# Editing a nanobody against a PAS domain-containing protein

The target was a PAS domain-containing protein from unclassified Gemmatimonadota, possibly a single domain of a larger chain. All structures and binding effects described here were computed, not measured.

Target sequence: MAAEIVASLADAVVVTGTDRRVLTANRAAAELFGRPLDDLPGTAIDDVVASSEREHVAERERRAFQGEEQHYETKVVRANGEERVVAVSTTPLVLEGELLGAVATLRDITPQPVRVGVRCDRDARRERPLHHLQPRRRDHLGVPPRGAGGPVVRADAPR

Starting nanobody (VHH): EVQLVESGGGLVQPGGSLRLSCAASGRTDDIFWKGWYRQAPGKGRELVAGIYTANGNTGYADSVKGRFTISRDNAKNTLYLQMNSLRPEDTAVYYCAFREVRISGGTISIYDYWGQGTLVTVSS

Modelled complex:
Amino acid sequence: MAAEIVASLADAVVVTGTDRRVLTANRAAAELFGRPLDDLPGTAIDDVVASSEREHVAERERRAFQGEEQHYETKVVRANGEERVVAVSTTPLVLEGELLGAVATLRDITPQPVRVGVRCDRDARRERPLHHLQPRRRDHLGVPPRGAGGPVVRADAPR
Amino acid sequence: EVQLVESGGGLVQPGGSLRLSCAASGRTDDIFWKGWYRQAPGKGRELVAGIYTANGNTGYADSVKGRFTISRDNAKNTLYLQMNSLRPEDTAVYYCAFREVRISGGTISIYDYWGQGTLVTVSS
Repeated sequence: MAAEIVASLADAVVVTGTDRRVLTANRAAAELFGRPLDDLPGTAIDDVVASSEREHVAERERRAFQGEEQHYETKVVRANGEERVVAVSTTPLVLEGELLGAVATLRDITPQPVRVGVRCDRDARRERPLHHLQPRRRDHLGVPPRGAGGPVVRADAPR
Repeated sequence: EVQLVESGGGLVQPGGSLRLSCAASGRTDDIFWKGWYRQAPGKGRELVAGIYTANGNTGYADSVKGRFTISRDNAKNTLYLQMNSLRPEDTAVYYCAFREVRISGGTISIYDYWGQGTLVTVSS
């Protein structure tokens, strides 16, 4: 059985178990948090959330574990103590009716310095909406009993 | 690429005990969760117990709490289910399952690996 979430290659992705600890993450998440990728599994979510935001994020995760998609902004803290502002989309991870955790995509939206001395107002609009993560309906592949232990279901990998 | 083989099932009287084993072979580096399911005749498959690989946290179905214990031996790549105080309603084929999560590009994929099952019959 496979669940499919589509995200930009640039987005940080964190998969969290119901115990609010990281199950896995991609390289963009490691770069966002300033931590080695191999150190992320097992990390408590509160360790990467700014202390002022921990109650807010915990509430959002509670709702995600009840099956609700969440979209919000928050602050994360990097290993060196630097805070970053992120837009978060959280999708419940459900396999055949069983809640396994949640998938979060994070986009760094920390304000950037304004360029001084440049007065170019080219008709540049806000960047296109970057990643409304649109979780597809989860058509979990069946979880049939397998023969001799081999995987029967090939990943219908969403790529 | 992961193969799972269950063993330890059999016929047992109510109140008895059995220990199920699930031997894993192949590459298990990305397995984040291991567990046991069961399927009674004519019924759907249900989760019995699970364990998270990273921190060892366990969970149990209400119907087996206090009677069943999930455990693992990482050196032998083996998952266990100790079943005590067995009841006729525990009669089922028991399956072990491992779950893998992969992130490749912008795609998150979860794969299940399953054994062929081992029959447990609790009969007076």

Residues are numbered sequentially along each chain, not by an antibody scheme.

The starting design leaned on CDR3. Its V101, I103, I108 and I110 covered a largely nonpolar target surface that included I5, V13, T24, L93 and V103, while G106 made a backbone hydrogen bond with target A7. From the other loops, F32 and Y52 rested against target L23. Binder R45 and R99 formed salt bridges with target E96 and E98, respectively. Each edit was made on the best design so far, the current lead, and compared with it.

## 1. G106->W

G106->W was predicted to bind worse. The CDR3 glycine had been bonded, backbone to backbone, to target A7, and the variant could not be placed reliably. Tryptophan may have crowded this close approach or restricted a bend that glycine allowed.

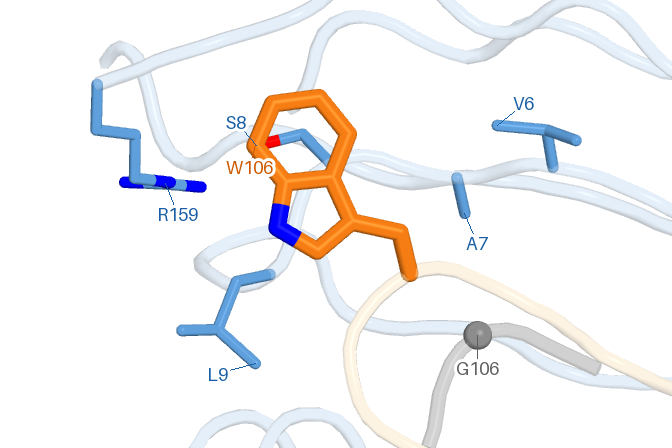
G106->W near target V6, A7 and S8, with the old side chain in gray, the new one in orange and target residues in blue. Each close-up shows one of several predicted models, with close polar atoms joined by dashes; the text follows the consensus of the predictions, so the two can differ.

## 2. G105->D

The calculation was indifferent to G105->D. Either residue at this CDR3 position only grazed target L9, which may explain the tolerance. The pose shifted and binder Y52 gained a hydrogen bond to the backbone of target T18, but the current lead stayed.

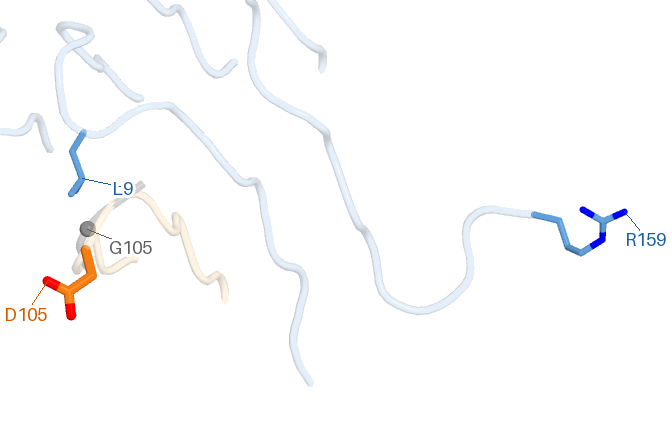
G105->D beside target L9 and R159.

## 3. N57->D

N57->D gave a predicted loss. The CDR2 asparagine had lightly brushed target D19, so aspartate may have brought like charges together. With no dependable model of the variant complex, that remained an inference.

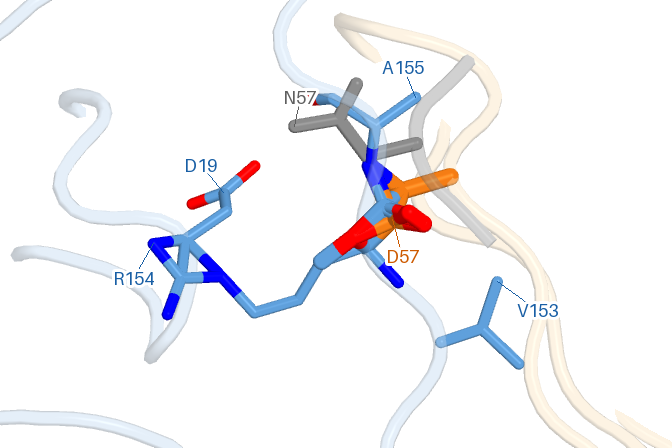
N57->D with target D19, R154 and A155.

## 4. I108->S

I108->S was expected to hurt. In CDR3, isoleucine had nestled against target I5, V13 and V103, whereas the serine variant found no convincing placement. A small polar side chain probably covered this hydrophobic patch poorly.

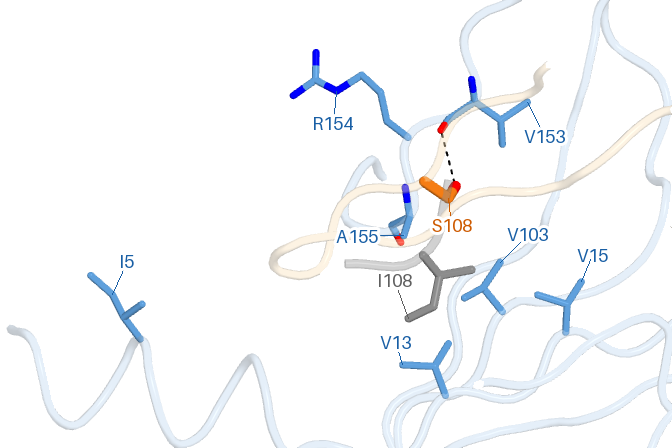
I108->S among target I5, V13, V15 and V103.

## 5. F32->Y

The calculation disfavored F32->Y. The CDR1 phenylalanine had lain against target L23, and adding a hydroxyl left the binding mode uncertain. The nonpolar surroundings may have offered that group neither room nor a partner.

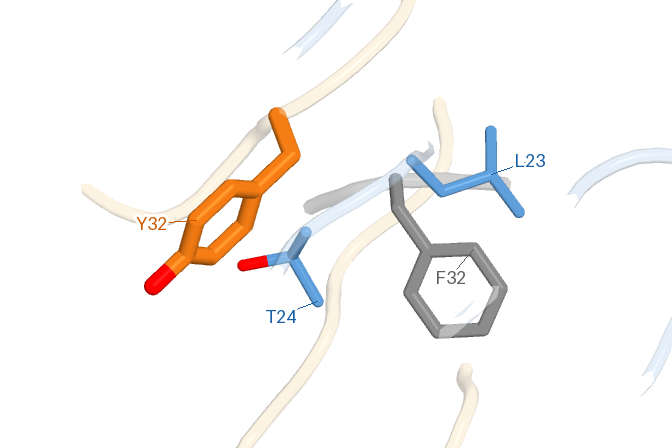
F32->Y next to target L23 and T24.

## 6. Y111->H

Y111->H was predicted to bind about as well as the current lead and was not kept. The CDR3 tyrosine had made only glancing contact with target M1. In a shifted pose, histidine lay against M1 and hydrogen-bonded to its backbone, so added contacts did not guarantee a benefit.

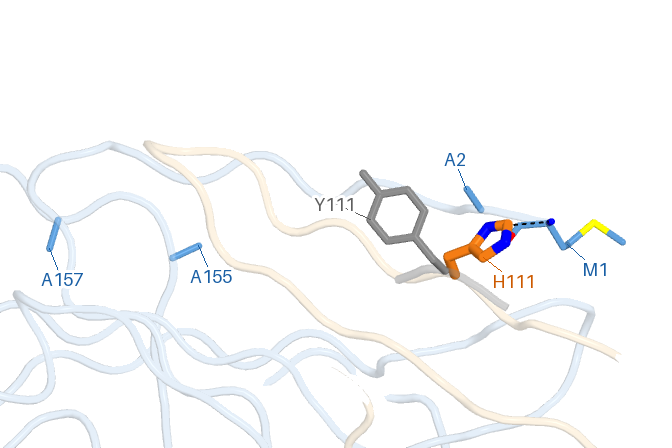
Y111->H near target M1 and A2.

## 7. I103->P

For I103->P, the prediction was a loss. This CDR3 isoleucine had spanned target V13, T24, A25 and N26, and the variant had no trustworthy pose. Proline offers less reach and constrains the backbone, either of which could have disturbed the fit.

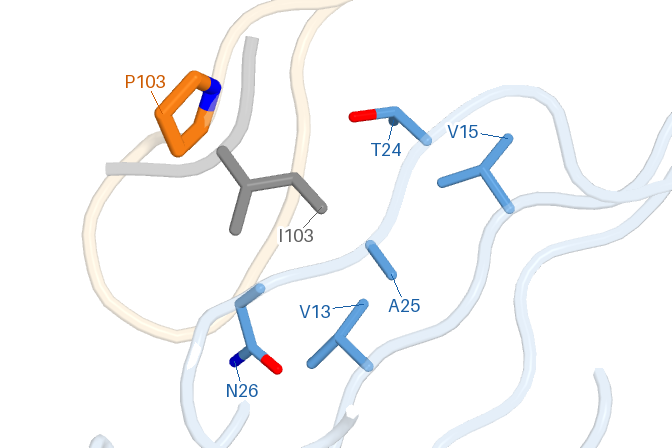
I103->P near target V13, T24, A25 and N26, with the variant laid onto the earlier design's pose.

## 8. I108->V

I108->V was predicted to bind better and became the current lead. Isoleucine had contacted target I5, V13 and V103. After a shift in pose, valine touched V15 and V103 and formed a backbone hydrogen bond with I5. Unlike serine, it preserved a branched hydrophobic group, while its smaller size may have let the backbones approach.

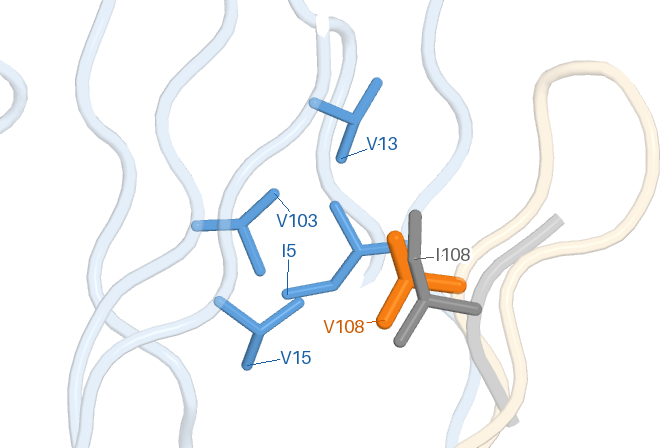
I108->V among target I5, V13, V15 and V103.

## 9. T58->S

T58->S made no appreciable predicted difference and was set aside. The pose moved, but neither residue at this CDR2 position held a lasting contact with the target, consistent with a methyl group that mattered little.

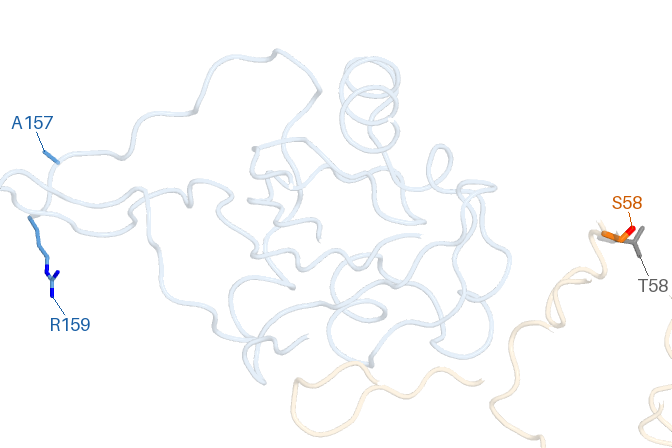
T58->S with target A157 and R159.

## 10. Y111->S

Y111->S brought a predicted gain and was carried forward alongside V108. In the current lead, tyrosine had rested on target A2. Serine kept no stable contact, but the pose shifted and neighboring binder I110 reached target A3 and L100. Removing the ring, which histidine had only replaced with another, may have let CDR3 settle more closely.

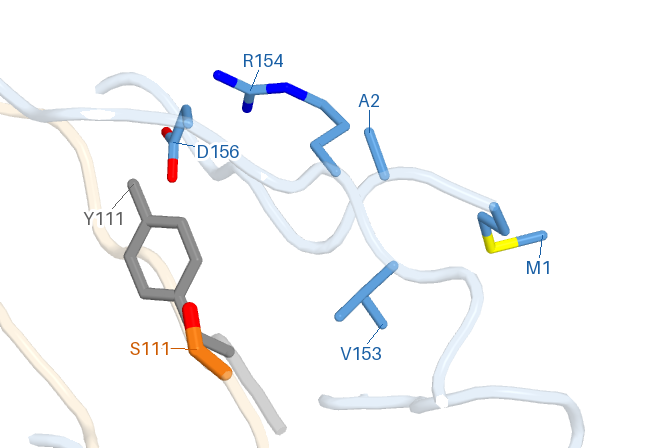
Y111->S near target M1, A2 and D156.

## 11. R99->L

R99->L was predicted to bind far better and joined the current lead. The CDR3 arginine had formed a salt bridge with target E98 and leaned on L100, whereas leucine merely skimmed L100. As the pose changed, binder F32 gained target V15 and L93, and binder W33 gained L95. Binder V101 lost target V15 and T24, and binder A54 lost P41.

The benefit seemed to lie in this rearrangement. Removing a long, charged side chain may have allowed the CDR1 aromatics onto the hydrophobic surface, outweighing the salt bridge.

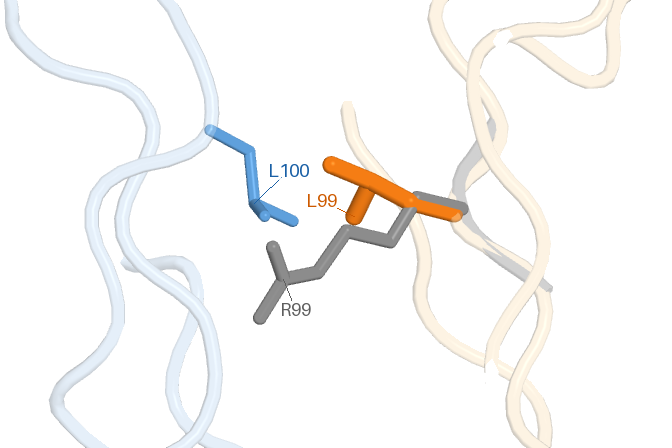
R99->L beside target L100, with the old binder laid onto the new pose.

## 12. Y52->R

Y52->R produced a large predicted loss. The CDR2 tyrosine had fitted against target G17, L23 and L100 and hydrogen-bonded to the L100 backbone. The arginine variant could not be positioned with confidence. A flexible, charged chain was probably a poor substitute for a ring between leucines.

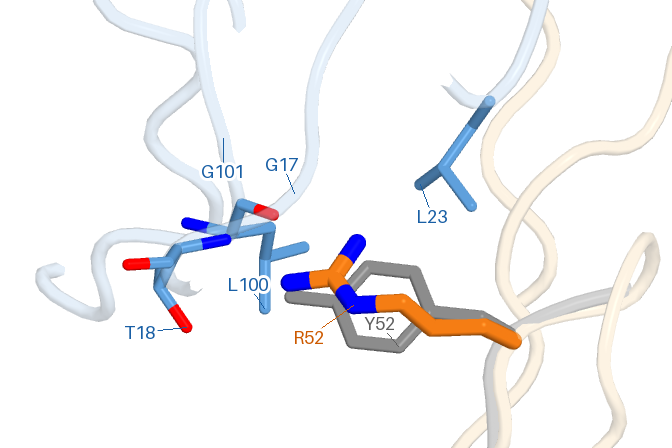
Y52->R near target G17, L23 and L100, with the variant laid onto the earlier design's pose.

## 13. F32->Y

On the current lead, F32->Y was strongly disfavored by the calculation. Phenylalanine had by then reached target V15, L23 and L93, but tyrosine kept only L23. The pose shifted, separating binder R45, Y52 and A54 from target E96, L100 and L23, respectively. As in trial 5, the hydroxyl appeared ill suited to a nonpolar site.

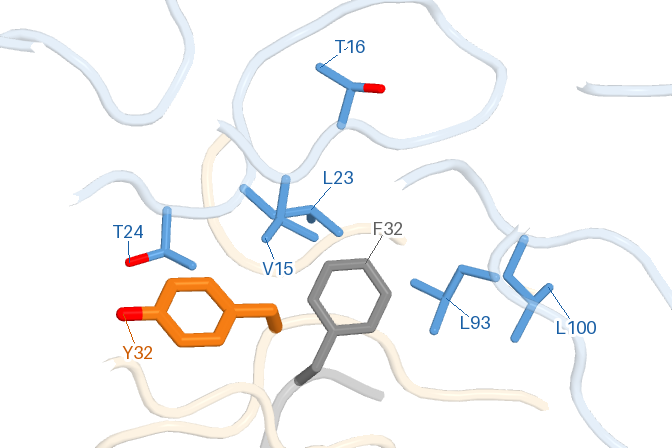
F32->Y among target V15, L23 and L93.

## 14. G105->D

Tried on the current lead, G105->D left predicted binding essentially unchanged and was not adopted. Glycine had brushed target L9 and N26, while aspartate lay more firmly against L9. This position again seemed peripheral.

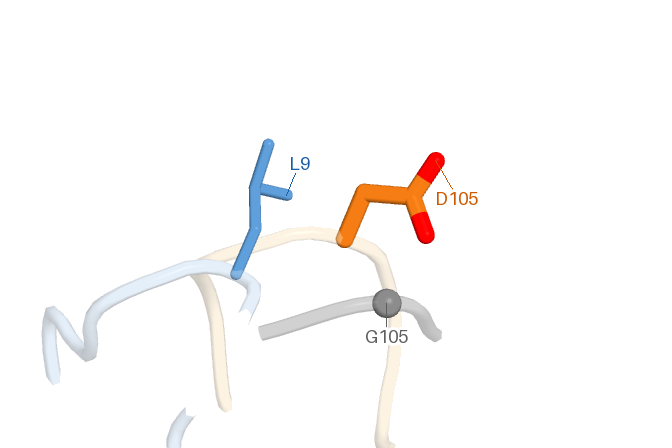
G105->D beside target L9.

## 15. D112->F

D112->F was expected to hurt badly. The CDR3 aspartate had touched target M1 and L95 and bonded to the M1 backbone through both its own backbone and its side chain. Phenylalanine retained the backbone pairing and L95, but could not supply the side-chain bond. Binder W33 also lost target L95, and binder R45 lost E96, suggesting that the ring disturbed its neighbors.

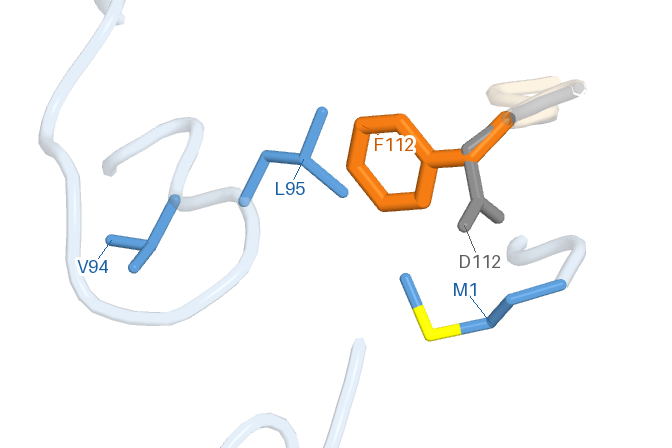
D112->F near target M1, V94 and L95, with the old binder laid onto the new pose.

## 16. F32->W

F32->W was predicted to bind much worse. Tryptophan kept target L23 and L93 but exchanged V15 for L100. Binder Y52 gained a hydrogen bond to the target T18 backbone and binder N57 one to D19, while binder W33 and R45 lost target L95 and E96. Together with the tyrosine results, this suggested a site closely matched to phenylalanine.

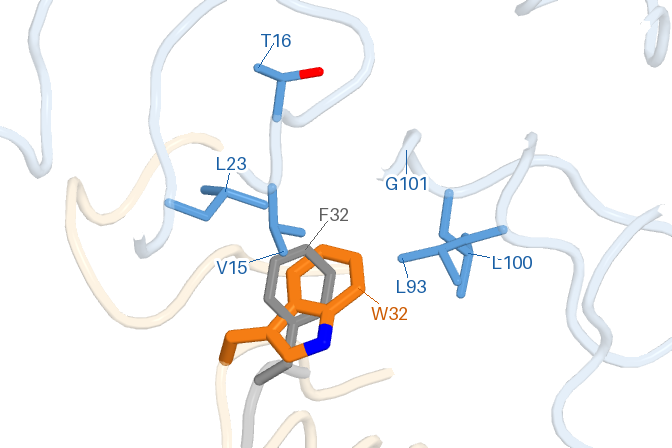
F32->W among target V15, L23, L93 and L100.

## 17. D112->L

A large predicted loss followed D112->L. Aspartate had engaged target M1 and L95, and the leucine variant yielded no credible pose. Since both hydrophobic replacements fared poorly, the polar bond to the M1 backbone was probably important, perhaps helped by the positive charge at the target chain's amino end.

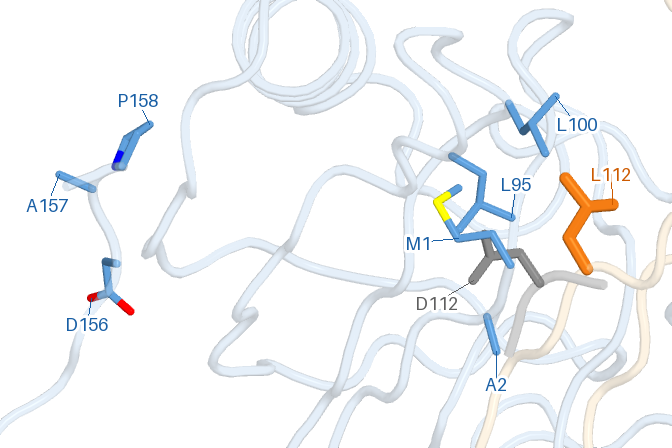
D112->L near target M1, A2 and L95.

## 18. A54->I

The calculation disfavored A54->I. Both alanine and isoleucine at this CDR2 position contacted target L23, so the contacts did not explain the loss.

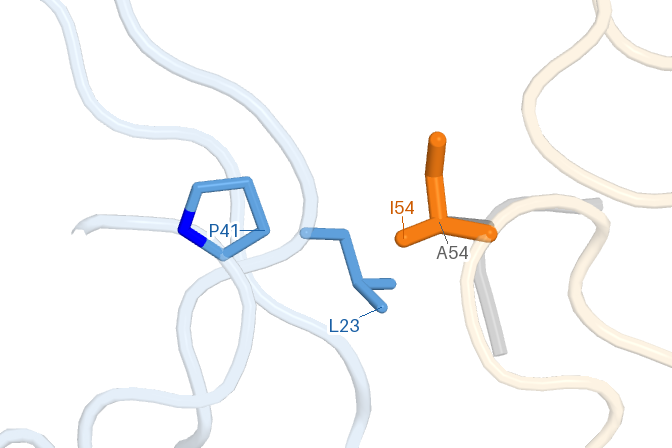
A54->I with target L23 and P41.

## The final design

The best design overall was the one from trial 11, carrying R99->L/I108->V/Y111->S. It was predicted to bind far better than the start, and its interface was modelled with confidence.

Final nanobody: EVQLVESGGGLVQPGGSLRLSCAASGRTDDIFWKGWYRQAPGKGRELVAGIYTANGNTGYADSVKGRFTISRDNAKNTLYLQMNSLRPEDTAVYYCAFLEVRISGGTVSISDYWGQGTLVTVSS

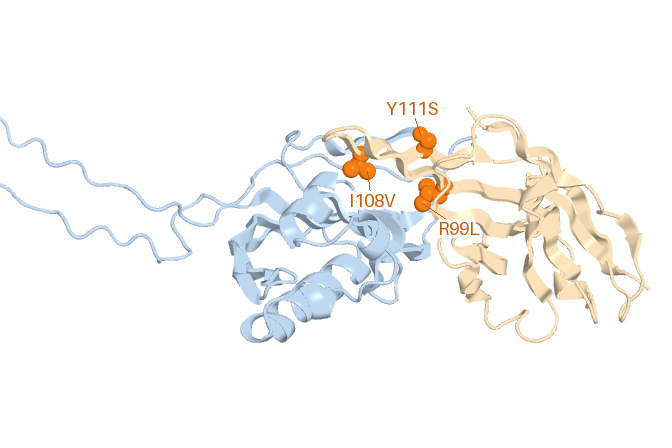
The whole final complex, with the target in pale blue, the binder in pale orange and side chains that differ from the start as orange spheres.

## What the target wants from a binder

The predictions favored a CDR3 running along the start of the target chain, with binder G106, V108, I110 and D112 pairing their backbones with target A7, I5, A3 and M1. Glycine was preferred to tryptophan at 106, and aspartate to hydrophobic residues at 112. Position 108 did best with compact, nonpolar valine, while I103 and I110 covered adjoining hydrophobic surface.

The other favored feature was aromatic cover for target V15, L23, L93, L95 and L100. Binder F32 suited its site without extra bulk or a hydroxyl, W33 lay against L95 and L100, and Y52 combined a ring with a hydrogen bond to the target backbone. Framework residues Y37, R45, L47 and W114 bordered the target's L95 to E98 stretch, though they were not varied.

Leucine at binder position 99 and serine at 111 were favored despite little direct contact, apparently because they let other residues fit. Positions 58 and 105 tolerated the edits tried. The predictions argued against serine at 108, proline at 103, arginine at 52, isoleucine at 54 and a negative charge at 57, near target D19. They also gave no reason to preserve the R99 salt bridge at the expense of hydrophobic fit.